An antibody Fv against a Schizophyllum commune protein

The starting design was an antibody Fv set against a largely helical stretch of an expressed protein from the fungus Schizophyllum commune. The structures are computed, and the binding changes reflect how a prediction model judged each interface, with nothing measured. Numbering is sequential along each chain.

Target: MFDMEEVARVATYALDRCGVLSDMRKIALCVRHALSREWALEALKNVCSRAQAVSVEEAKGMGAEMTALVAQVRERFICNGREESTLEEIVRNVMLQ

Starting design: VH: EVQLQQSGPELVKPGASVKMSCKASGYSFSGHAMHWNKQSHGKSLEWIGYIFTSLPLGGYNHKFKGKATLTVDKSSSTAYMDVRTLTSEDSAVYYCGRRGSNDLDYWGQGTTLTVSS VL: DVLMTQTPLSLPVSLGDQASISCRSSQTLVTSDGINLLEWYLQKPGQSPKLLIYKASNRASGVPDRFSGSGSGTDFTLKISRVEAEDLGVYYCFQSLHDPDTFGGGTKLEIK

This is the structural model for those sequences.
């Protein structure tokens, strides 16, 4: 009998390989199943660089800590003039330590 | 040395679409966002949105979602804006611009769009 | 949307006068790190806008020191200590902290 946590992680990785996970869904699953934030790096960059802030419903899906970290990255990115070359460094410094 | 050269004036009929261009030179095009702004005659500027050149997306002002579409062609260092379902309210000067950190600020010369029956 | 209210709409001056332009935002423009994310642009007749001031008080490269920006939170001011002919045009404040980015309505600096 498989460990249900491991089954959930395997299913999540399989869905990702099929290309069916939206950025926000990928972040929410990362939080829910304690996956590596490195796995969600491109999704985090996308949500942190888009013009529209995290909605209330999106915040519910990714939780308070991730919502706060996303907001911090977004502010710093905007303060750097939305220069694309700074985004990954800011995400890593704030979210991946 | 940095130049953003925009396509020429457009005179179009209501209901049509137009695609205008912004060709960049004098800097590395990839890695820098391109912003677009609208200025109706005698009025203030409105921000339309931006498109990234190395990240896979951009951001749109909600007022222009479905009206404007931003794209880039890295091979020609050119950004494009497609404005559809034109009405007289779309008559304006449209600017492309590169805004970077701090004092980095470059604007194209503007493209005048006139929508007239 | 963040409303950016500029006053006055028109500012007639004599050359050499001081000019003062106000911009008020409907929401705070201070980041969590304490940065006032407010910009000023000048659009001279027949030209594209050009950046004058970024982060409320920093002059862009090549901008004369007779231009100064000040203010915090929701209230910002641009001052020109001695107006010159090349300063004439329309001044815009701009915020990018809140989606969508928004401009003020503009202040036309013109000769009496």
């Amino acid at each position: 009998m498989f460990d249900m946590e491991e089954v959930a992680r395997v299913a999540t990785y399989a869905l990702d390989r099929c290309g069916v996970l939206s950025d926000m869904r990928k972040i929410a699953l990362c939080v829910r199943h304690a996956l590596s934030r490195e796995w969600a790096l491109e999704a985090l960059k996308n949500v942190c660089s888009r013009a529209q802030a995290v909605s209330v419903e999106e915040a519910k899906g990714m939780g308070a800590e991730m919502t706060a970290l996303v907001a911090q990255v977004r502010e710093r990115f905007i303060c750097n003039g939305r220069e694309e070359s700074t985004l990954e460094e800011i995400v890593r410094n704030v979210m991946l330590q | 040395e940095v130049q953003l050269q925009q396509s020429g004036p457009e005179l179009v009929k209501p209901g049509a679409s137009v695609k205008m261009s912004c060709k960049a030179s004098g800097y590395s095009f990839s890695g820098h966002a391109m912003h677009w702004n609208k200025q109706s005659h005698g009025k203030s500027l409105e921000w339309i949105g931006y498109i990234f050149t190395s990240l896979p997306l951009g951001g749109y002002n909600h007022k222009f979602k479905g009206k404007a579409t931003l794209t880039v062609d890295k091979s020609s260092s050119t950004a494009y804006m497609d404005v559809r379902t034109l009405t007289s309210e779309d008559s304006a000067v449209y600017y492309c611009g590169r805004r970077g950190s701090n004092d980095l600020d470059y604007w194209g010369q503007g493209t005048t769009l006139t929508v007239s029956s | 949307d963040v409303l950016m209210t500029q006053t006055p709409l028109s500012l007639p001056v004599s050359l050499g006068d001081q000019a003062s332009i106000s911009c008020r935002s409907s929401q705070t423009l201070v980041t969590s790190d304490g940065i006032n994310l407010l910009e000023w642009y000048l659009q001279k007749p027949g030209q594209s806008p050009k950046l004058l001031i970024y982060k409320a008080s920093n002059r862009a490269s090549g901008v004369p020191d007779r231009f100064s920006g000040s203010g915090s939170g929701t209230d910002f001011t641009l001052k020109i200590s001695r107006v010159e002919a090349e300063d004439l045009g329309v001044y815009y404040c701009f915020q990018s902290l809140h989606d969508p980015d928004t401009f003020g309505g503009g202040t036309k600096l013109e000769i009496k």

The Fv straddled the target's Gly81–Glu83 loop and its flanking helices. Heavy-chain residues 53 to 55 hydrogen-bonded to target Glu84, while light-chain Asp33 and Asp101 formed salt bridges with target Arg76 and Arg82, respectively.

The first step was heavy-chain Gly31Lys + Arg99Ile + Ser101Arg. Gly31 and Arg99 had grazed the target around Glu83, and Ser101 had rested on target Asn80. The variant badly underperformed the start in silico. It had no reliable pose, so the contacts offer no explanation.

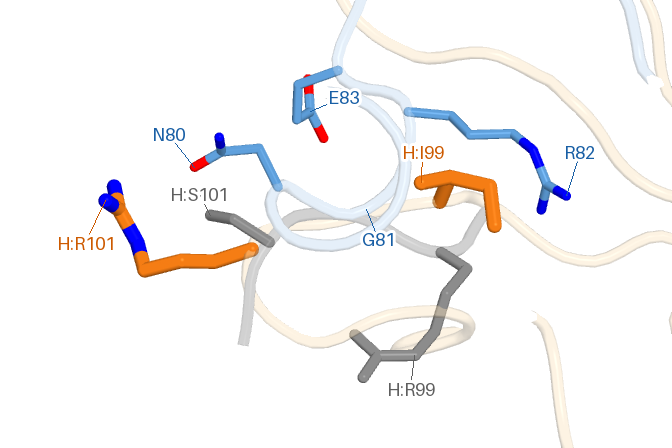
Heavy-chain Ser101Arg and Arg99Ile overlaid near target Asn80 to Glu83, with old side chains gray, new ones orange and target residues blue. Only one of the repeated predictions is pictured each time, with dashes for its possible hydrogen bonds; the text counts only contacts that most of the models share.

Next came heavy-chain Leu55Asp + Leu57Ile with light-chain Lys55Arg. Leu55 had lain against target Glu84 and Leu87, Leu57 against Asn46, and Lys55 had bonded to the target's Cys79 backbone. A much weaker binder was predicted, with no settled pose. An aspartate beside target Glu84 may have been repelled.

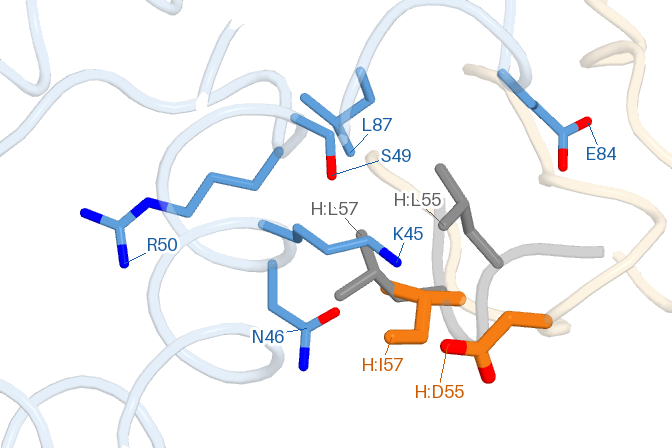
Heavy-chain Leu55Asp and Leu57Ile overlaid near target Asn46, Glu84 and Leu87.

Heavy-chain Ser30Thr + His32Tyr replaced a serine without steady contacts and a histidine hydrogen-bonded to target Glu83 and Glu84. The pair fell far behind in silico. The model could not place it confidently, leaving the cause unclear.

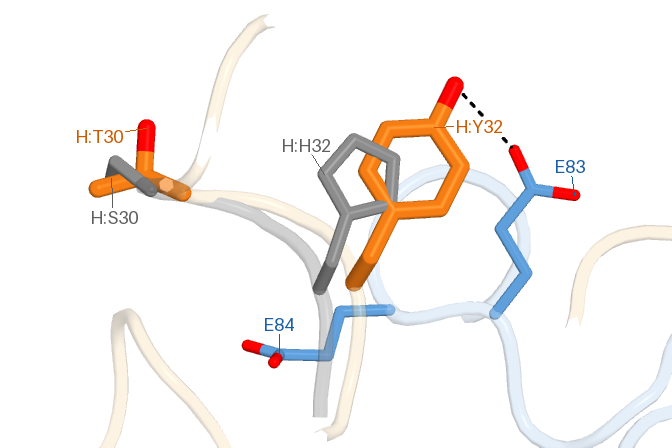
Heavy-chain His32Tyr and Ser30Thr with target Glu83 and Glu84.

Heavy-chain Gly31Lys + Arg99Ile returned with light-chain Leu37Val, shortening a leucine that sat on target Ile78 and Cys79. This was expected to bind far more weakly and lacked a dependable pose. The heavy-chain pair shared with the first step is a plausible cause.

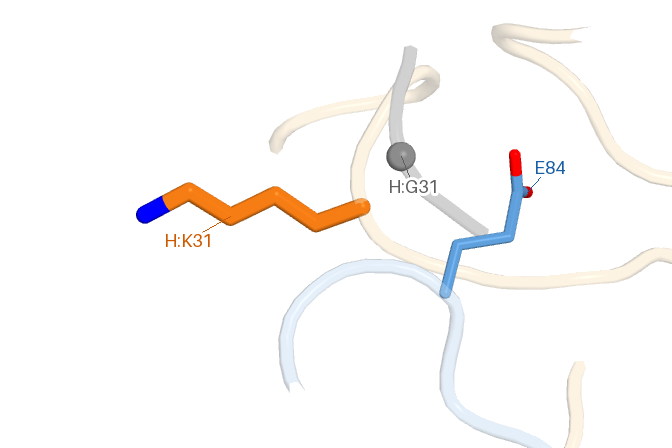
Heavy-chain Gly31Lys beside target Glu84.

Heavy-chain Arg99Gly with light-chain Ser96Lys changed two marginal contacts, the arginine near target Gly81 and Glu83, the serine near Ile78 and Arg82. The design underperformed heavily in silico, with its placement uncertain. Lysine close to target Arg82 could have been unfavorable.

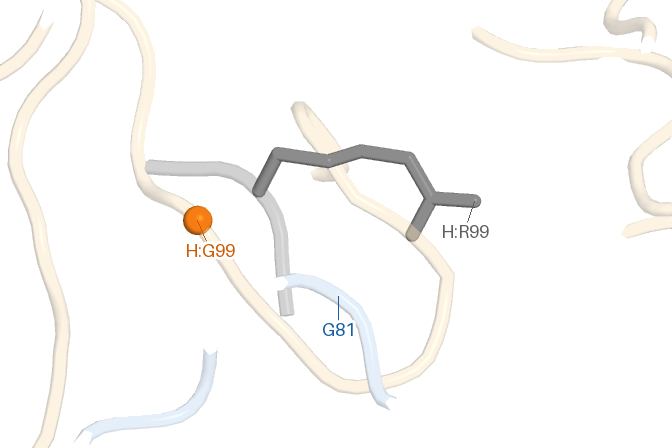
Heavy-chain Arg99Gly overlaid near target Gly81.

The next step combined heavy-chain Tyr50Thr + Phe52Trp with light-chain Leu37Lys. Tyr50 had bonded to the target backbone at Ser49 and Ala51, Phe52 had covered Ser49, Phe77 and Glu84, and Leu37 had covered Ile78 and Cys79. Predicted binding dropped sharply, and no convincing pose emerged. Putting a charge on that nonpolar patch may have contributed.

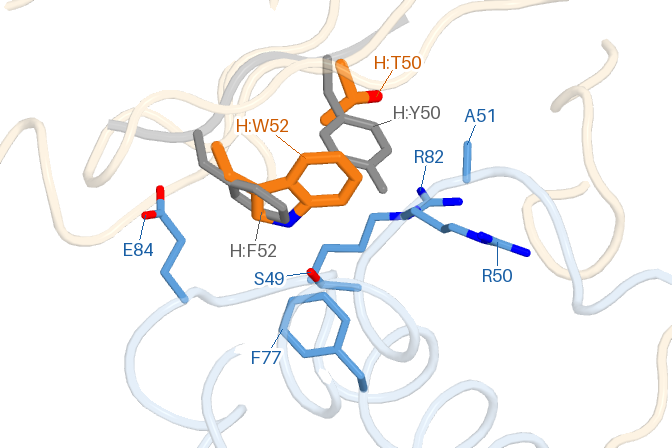
Heavy-chain Phe52Trp and Tyr50Thr overlaid near target Ser49, Ala51, Phe77 and Arg82.

Heavy-chain Gly58Leu + Ser101Tyr enlarged residues that had brushed target Arg50 and leaned on Asn80, respectively. The result was expected to be a much weaker binder. Without a trustworthy pose, neither change can be singled out.

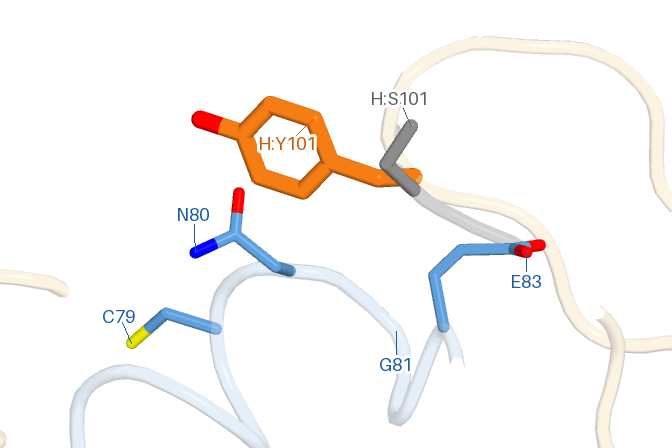
Heavy-chain Ser101Tyr overlaid near target Asn80 and Glu83.

Heavy-chain Tyr50His + Ser54Thr + Ser101Arg followed. Besides its backbone bonds, Tyr50 had touched target Ala51 and Arg82; Ser54 had bonded to Glu84, and Ser101 had met Asn80. This variant outperformed the start in silico and became the current lead, carrying all three changes forward. His50 only skimmed target Arg82, Thr54 kept the Glu84 bonds, and Arg101 bonded to Asn80 and reached Thr86. The arginine's reach may have helped, though it was not tested alone and had also appeared in the first step.

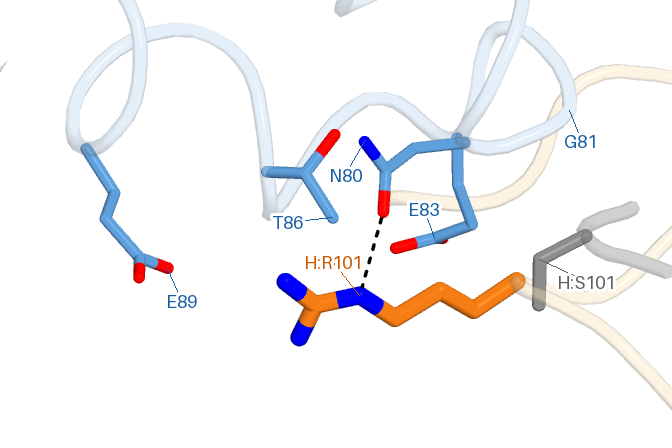
Heavy-chain Ser101Arg with target Asn80, Glu83 and Thr86.

On that lead came heavy-chain His32Tyr + Phe52Thr + Leu55Ile. His32 had bonded to target Glu83, while Phe52 and Leu55 had flanked Glu84. The variant underperformed by a wide margin in silico and had no firm pose. Threonine probably could not replace the ring's packing on target Phe77.

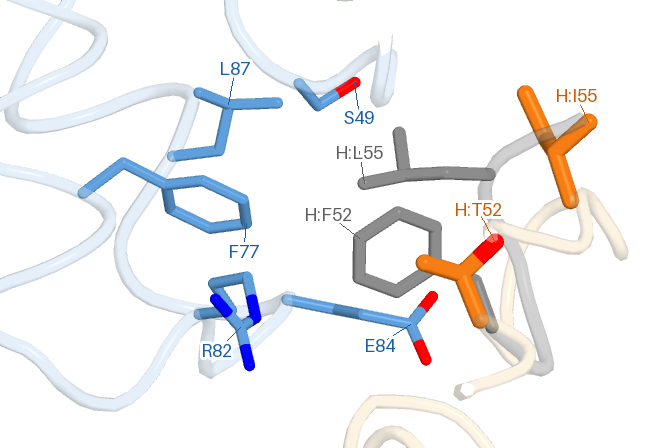
Heavy-chain Phe52Thr and Leu55Ile overlaid near target Phe77, Glu84 and Leu87.

Heavy-chain Gly31Leu + Phe52Ile + Gly59Asp altered the same ring and two glycines lying lightly against target Glu83 to Ser85 and Ala51, respectively. Far weaker binding was expected, again without a credible pose. Losing the aromatic ring or crowding either glycine site could account for it.

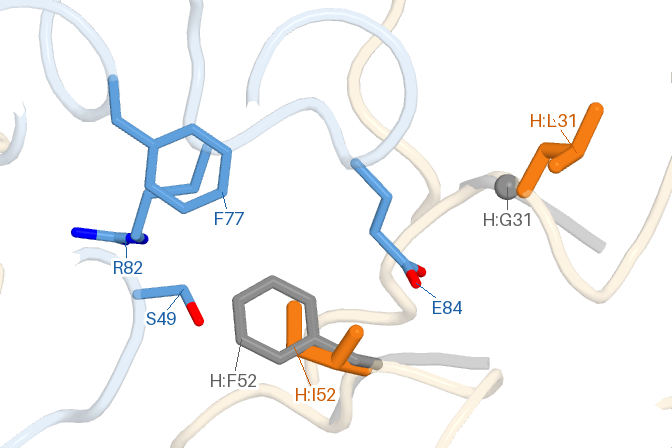
Heavy-chain Phe52Ile and Gly31Leu overlaid near target Phe77 and Glu84.

Heavy-chain His32Tyr was then joined by light-chain Asp33Glu + Ser96Val. His32 had bonded to target Glu83, Asp33 had paired with Arg76 close to the like-charged Glu75, and Ser96 had scarcely reached Ile78 and Arg82. The combination underperformed the current lead in silico. Tyr32 lay against target Glu83, Glu33 kept the salt bridge, and Val96 added little. Heavy-chain Arg101 traded its Asn80 bond and Thr86 contact for a salt bridge to target Glu83, so the contacts give no clear cause.

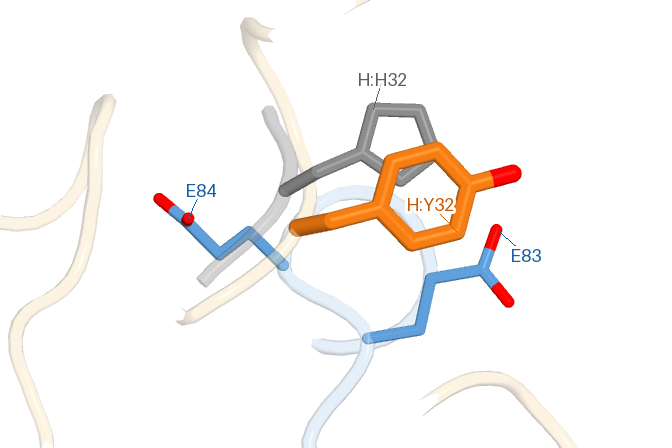
Heavy-chain His32Tyr with target Glu83 and Glu84.

Heavy-chain Arg99Asp with light-chain Asp101Tyr replaced a slight contact near target Gly81 and Glu83 and the salt bridge to Arg82. A weaker binder was predicted. The pose shifted, Tyr101 made only a hydrogen bond to target Arg82, and heavy-chain His32 and Ala33 lost their bonds to the target. Giving up the charge pair may have loosened the fit.

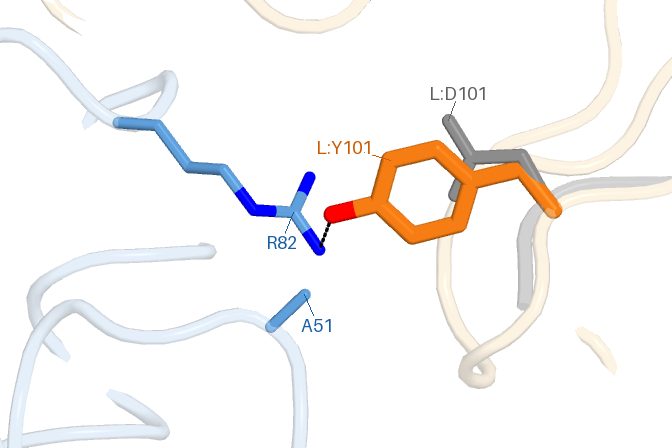
Light-chain Asp101Tyr near target Ala51 and Arg82, with the old binder overlaid on the new pose.

Heavy-chain Arg101Ile with light-chain Leu37Phe changed the residues lying on target Asn80 and Thr86 and on Ile78 and Cys79, respectively. In silico this trailed the current lead badly, with no assured pose. Isoleucine lacks arginine's polar reach, and phenylalanine may have been too bulky.

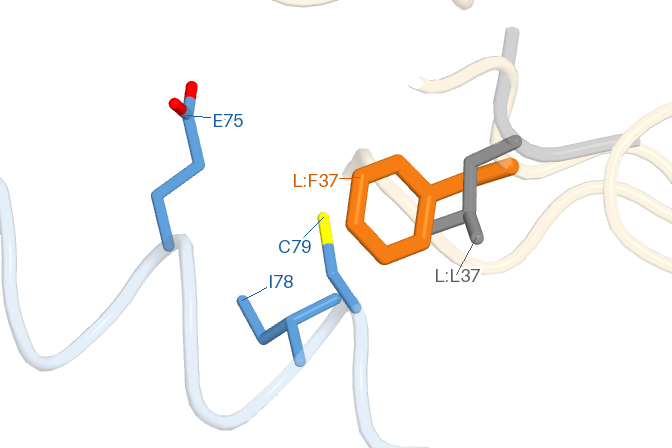
Light-chain Leu37Phe overlaid near target Ile78 and Cys79.

Another step made heavy-chain Phe52Tyr + Gly100Thr with light-chain Leu37Ile. Phe52 had sat on target Ser49, Phe77 and Glu84, Gly100 had skirted Asn80, Gly81 and Glu83, and Leu37 had held Ile78 and Cys79. Predicted binding was essentially unchanged, and the lead stayed. Tyr52 kept its packing and bonded to the target's Ser49 backbone, Thr100 remained peripheral, and Ile37 covered the same patch. Preserving shape and character probably made these changes tolerable.

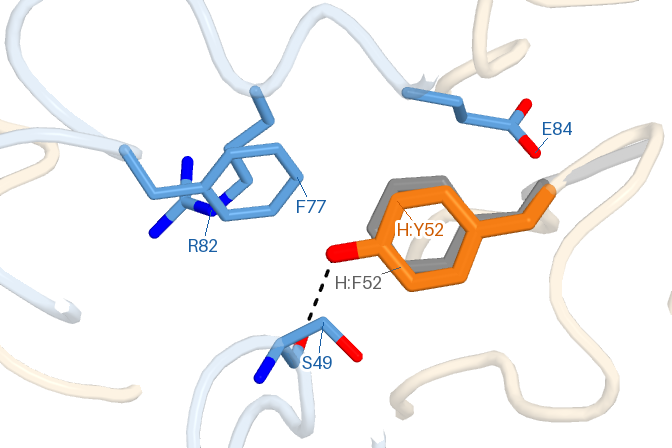
Heavy-chain Phe52Tyr with target Ser49, Phe77 and Glu84.

Heavy-chain His32Tyr was next paired with light-chain Ser96Met, replacing the histidine bonded to target Glu83 and the serine just short of Ile78 and Arg82. Expected to be a stronger binder, this became the current lead with both changes. Met96 settled against target Gly81 and Arg82, bonding to the latter through its own backbone. Tyr32 rested on target Glu83, and heavy-chain Gly31 gained backbone bonds to Glu84 and Ser85, although heavy-chain Ala33 and light-chain Lys55 lost their bonds. Since His32Tyr had also appeared in poorer variants, methionine filling unused space is a plausible, unproven explanation.

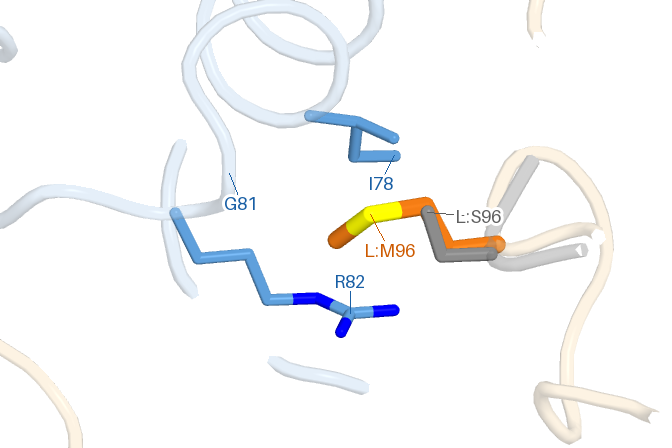
Light-chain Ser96Met with target Ile78, Gly81 and Arg82.

Heavy-chain Gly31Asn + Leu55Tyr changed that backbone-bonding glycine and the leucine on target Glu84 and Leu87. The variant underperformed the current lead severely in silico. Asn31 kept only the bond to target Ser85, and Tyr55 turned to target Lys45. Both had let go of Glu84, which likely explains the loss.

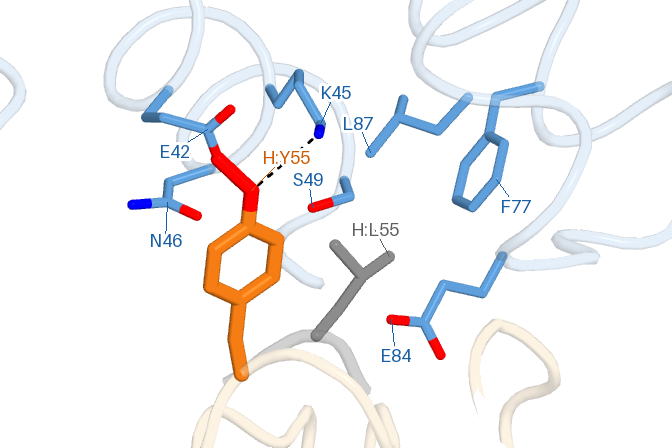
Heavy-chain Leu55Tyr with target Lys45, Glu84 and Leu87.

The best design overall carried heavy-chain His32Tyr + Tyr50His + Ser54Thr + Ser101Arg and light-chain Ser96Met. It was expected to be a much stronger binder than the start, with moderate confidence in its modelled interface.

Final design: VH: EVQLQQSGPELVKPGASVKMSCKASGYSFSGYAMHWNKQSHGKSLEWIGHIFTTLPLGGYNHKFKGKATLTVDKSSSTAYMDVRTLTSEDSAVYYCGRRGRNDLDYWGQGTTLTVSS VL: DVLMTQTPLSLPVSLGDQASISCRSSQTLVTSDGINLLEWYLQKPGQSPKLLIYKASNRASGVPDRFSGSGSGTDFTLKISRVEAEDLGVYYCFQMLHDPDTFGGGTKLEIK

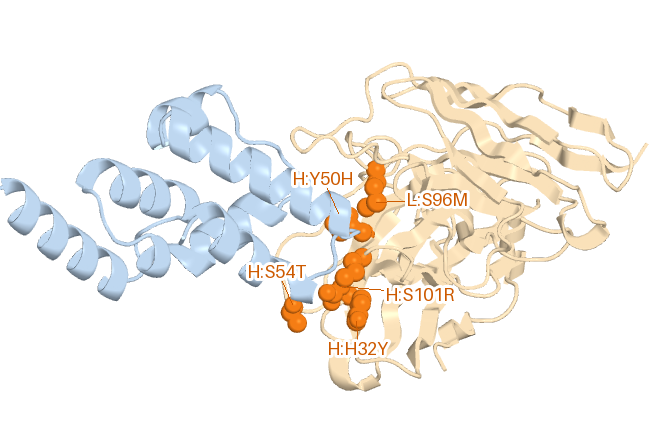
The final complex, with the target pale blue, the binder pale orange and changed side chains as orange spheres.

The predictions favor a binder that surrounds target Glu84, using small hydroxyl side chains at heavy-chain 53 and 54, leucine at 55 and glycine at 31. They favor phenylalanine or tyrosine at heavy-chain 52 over target Phe77, and leucine or isoleucine at light-chain 37 over Ile78 and Cys79. The target's charges were best met by aspartates at light-chain 33 and 101, facing Arg76 and Arg82, and by arginine at heavy-chain 101, facing Asn80 and Glu83. A long, uncharged side chain at light-chain 96 suited target Gly81 and Arg82. With the caution that every change was made alongside others, the predictions argue against enlarging heavy-chain Gly31, losing the ring at heavy-chain 52, replacing heavy-chain Leu55, putting charge on the nonpolar patch, or giving up the salt bridge to target Arg82.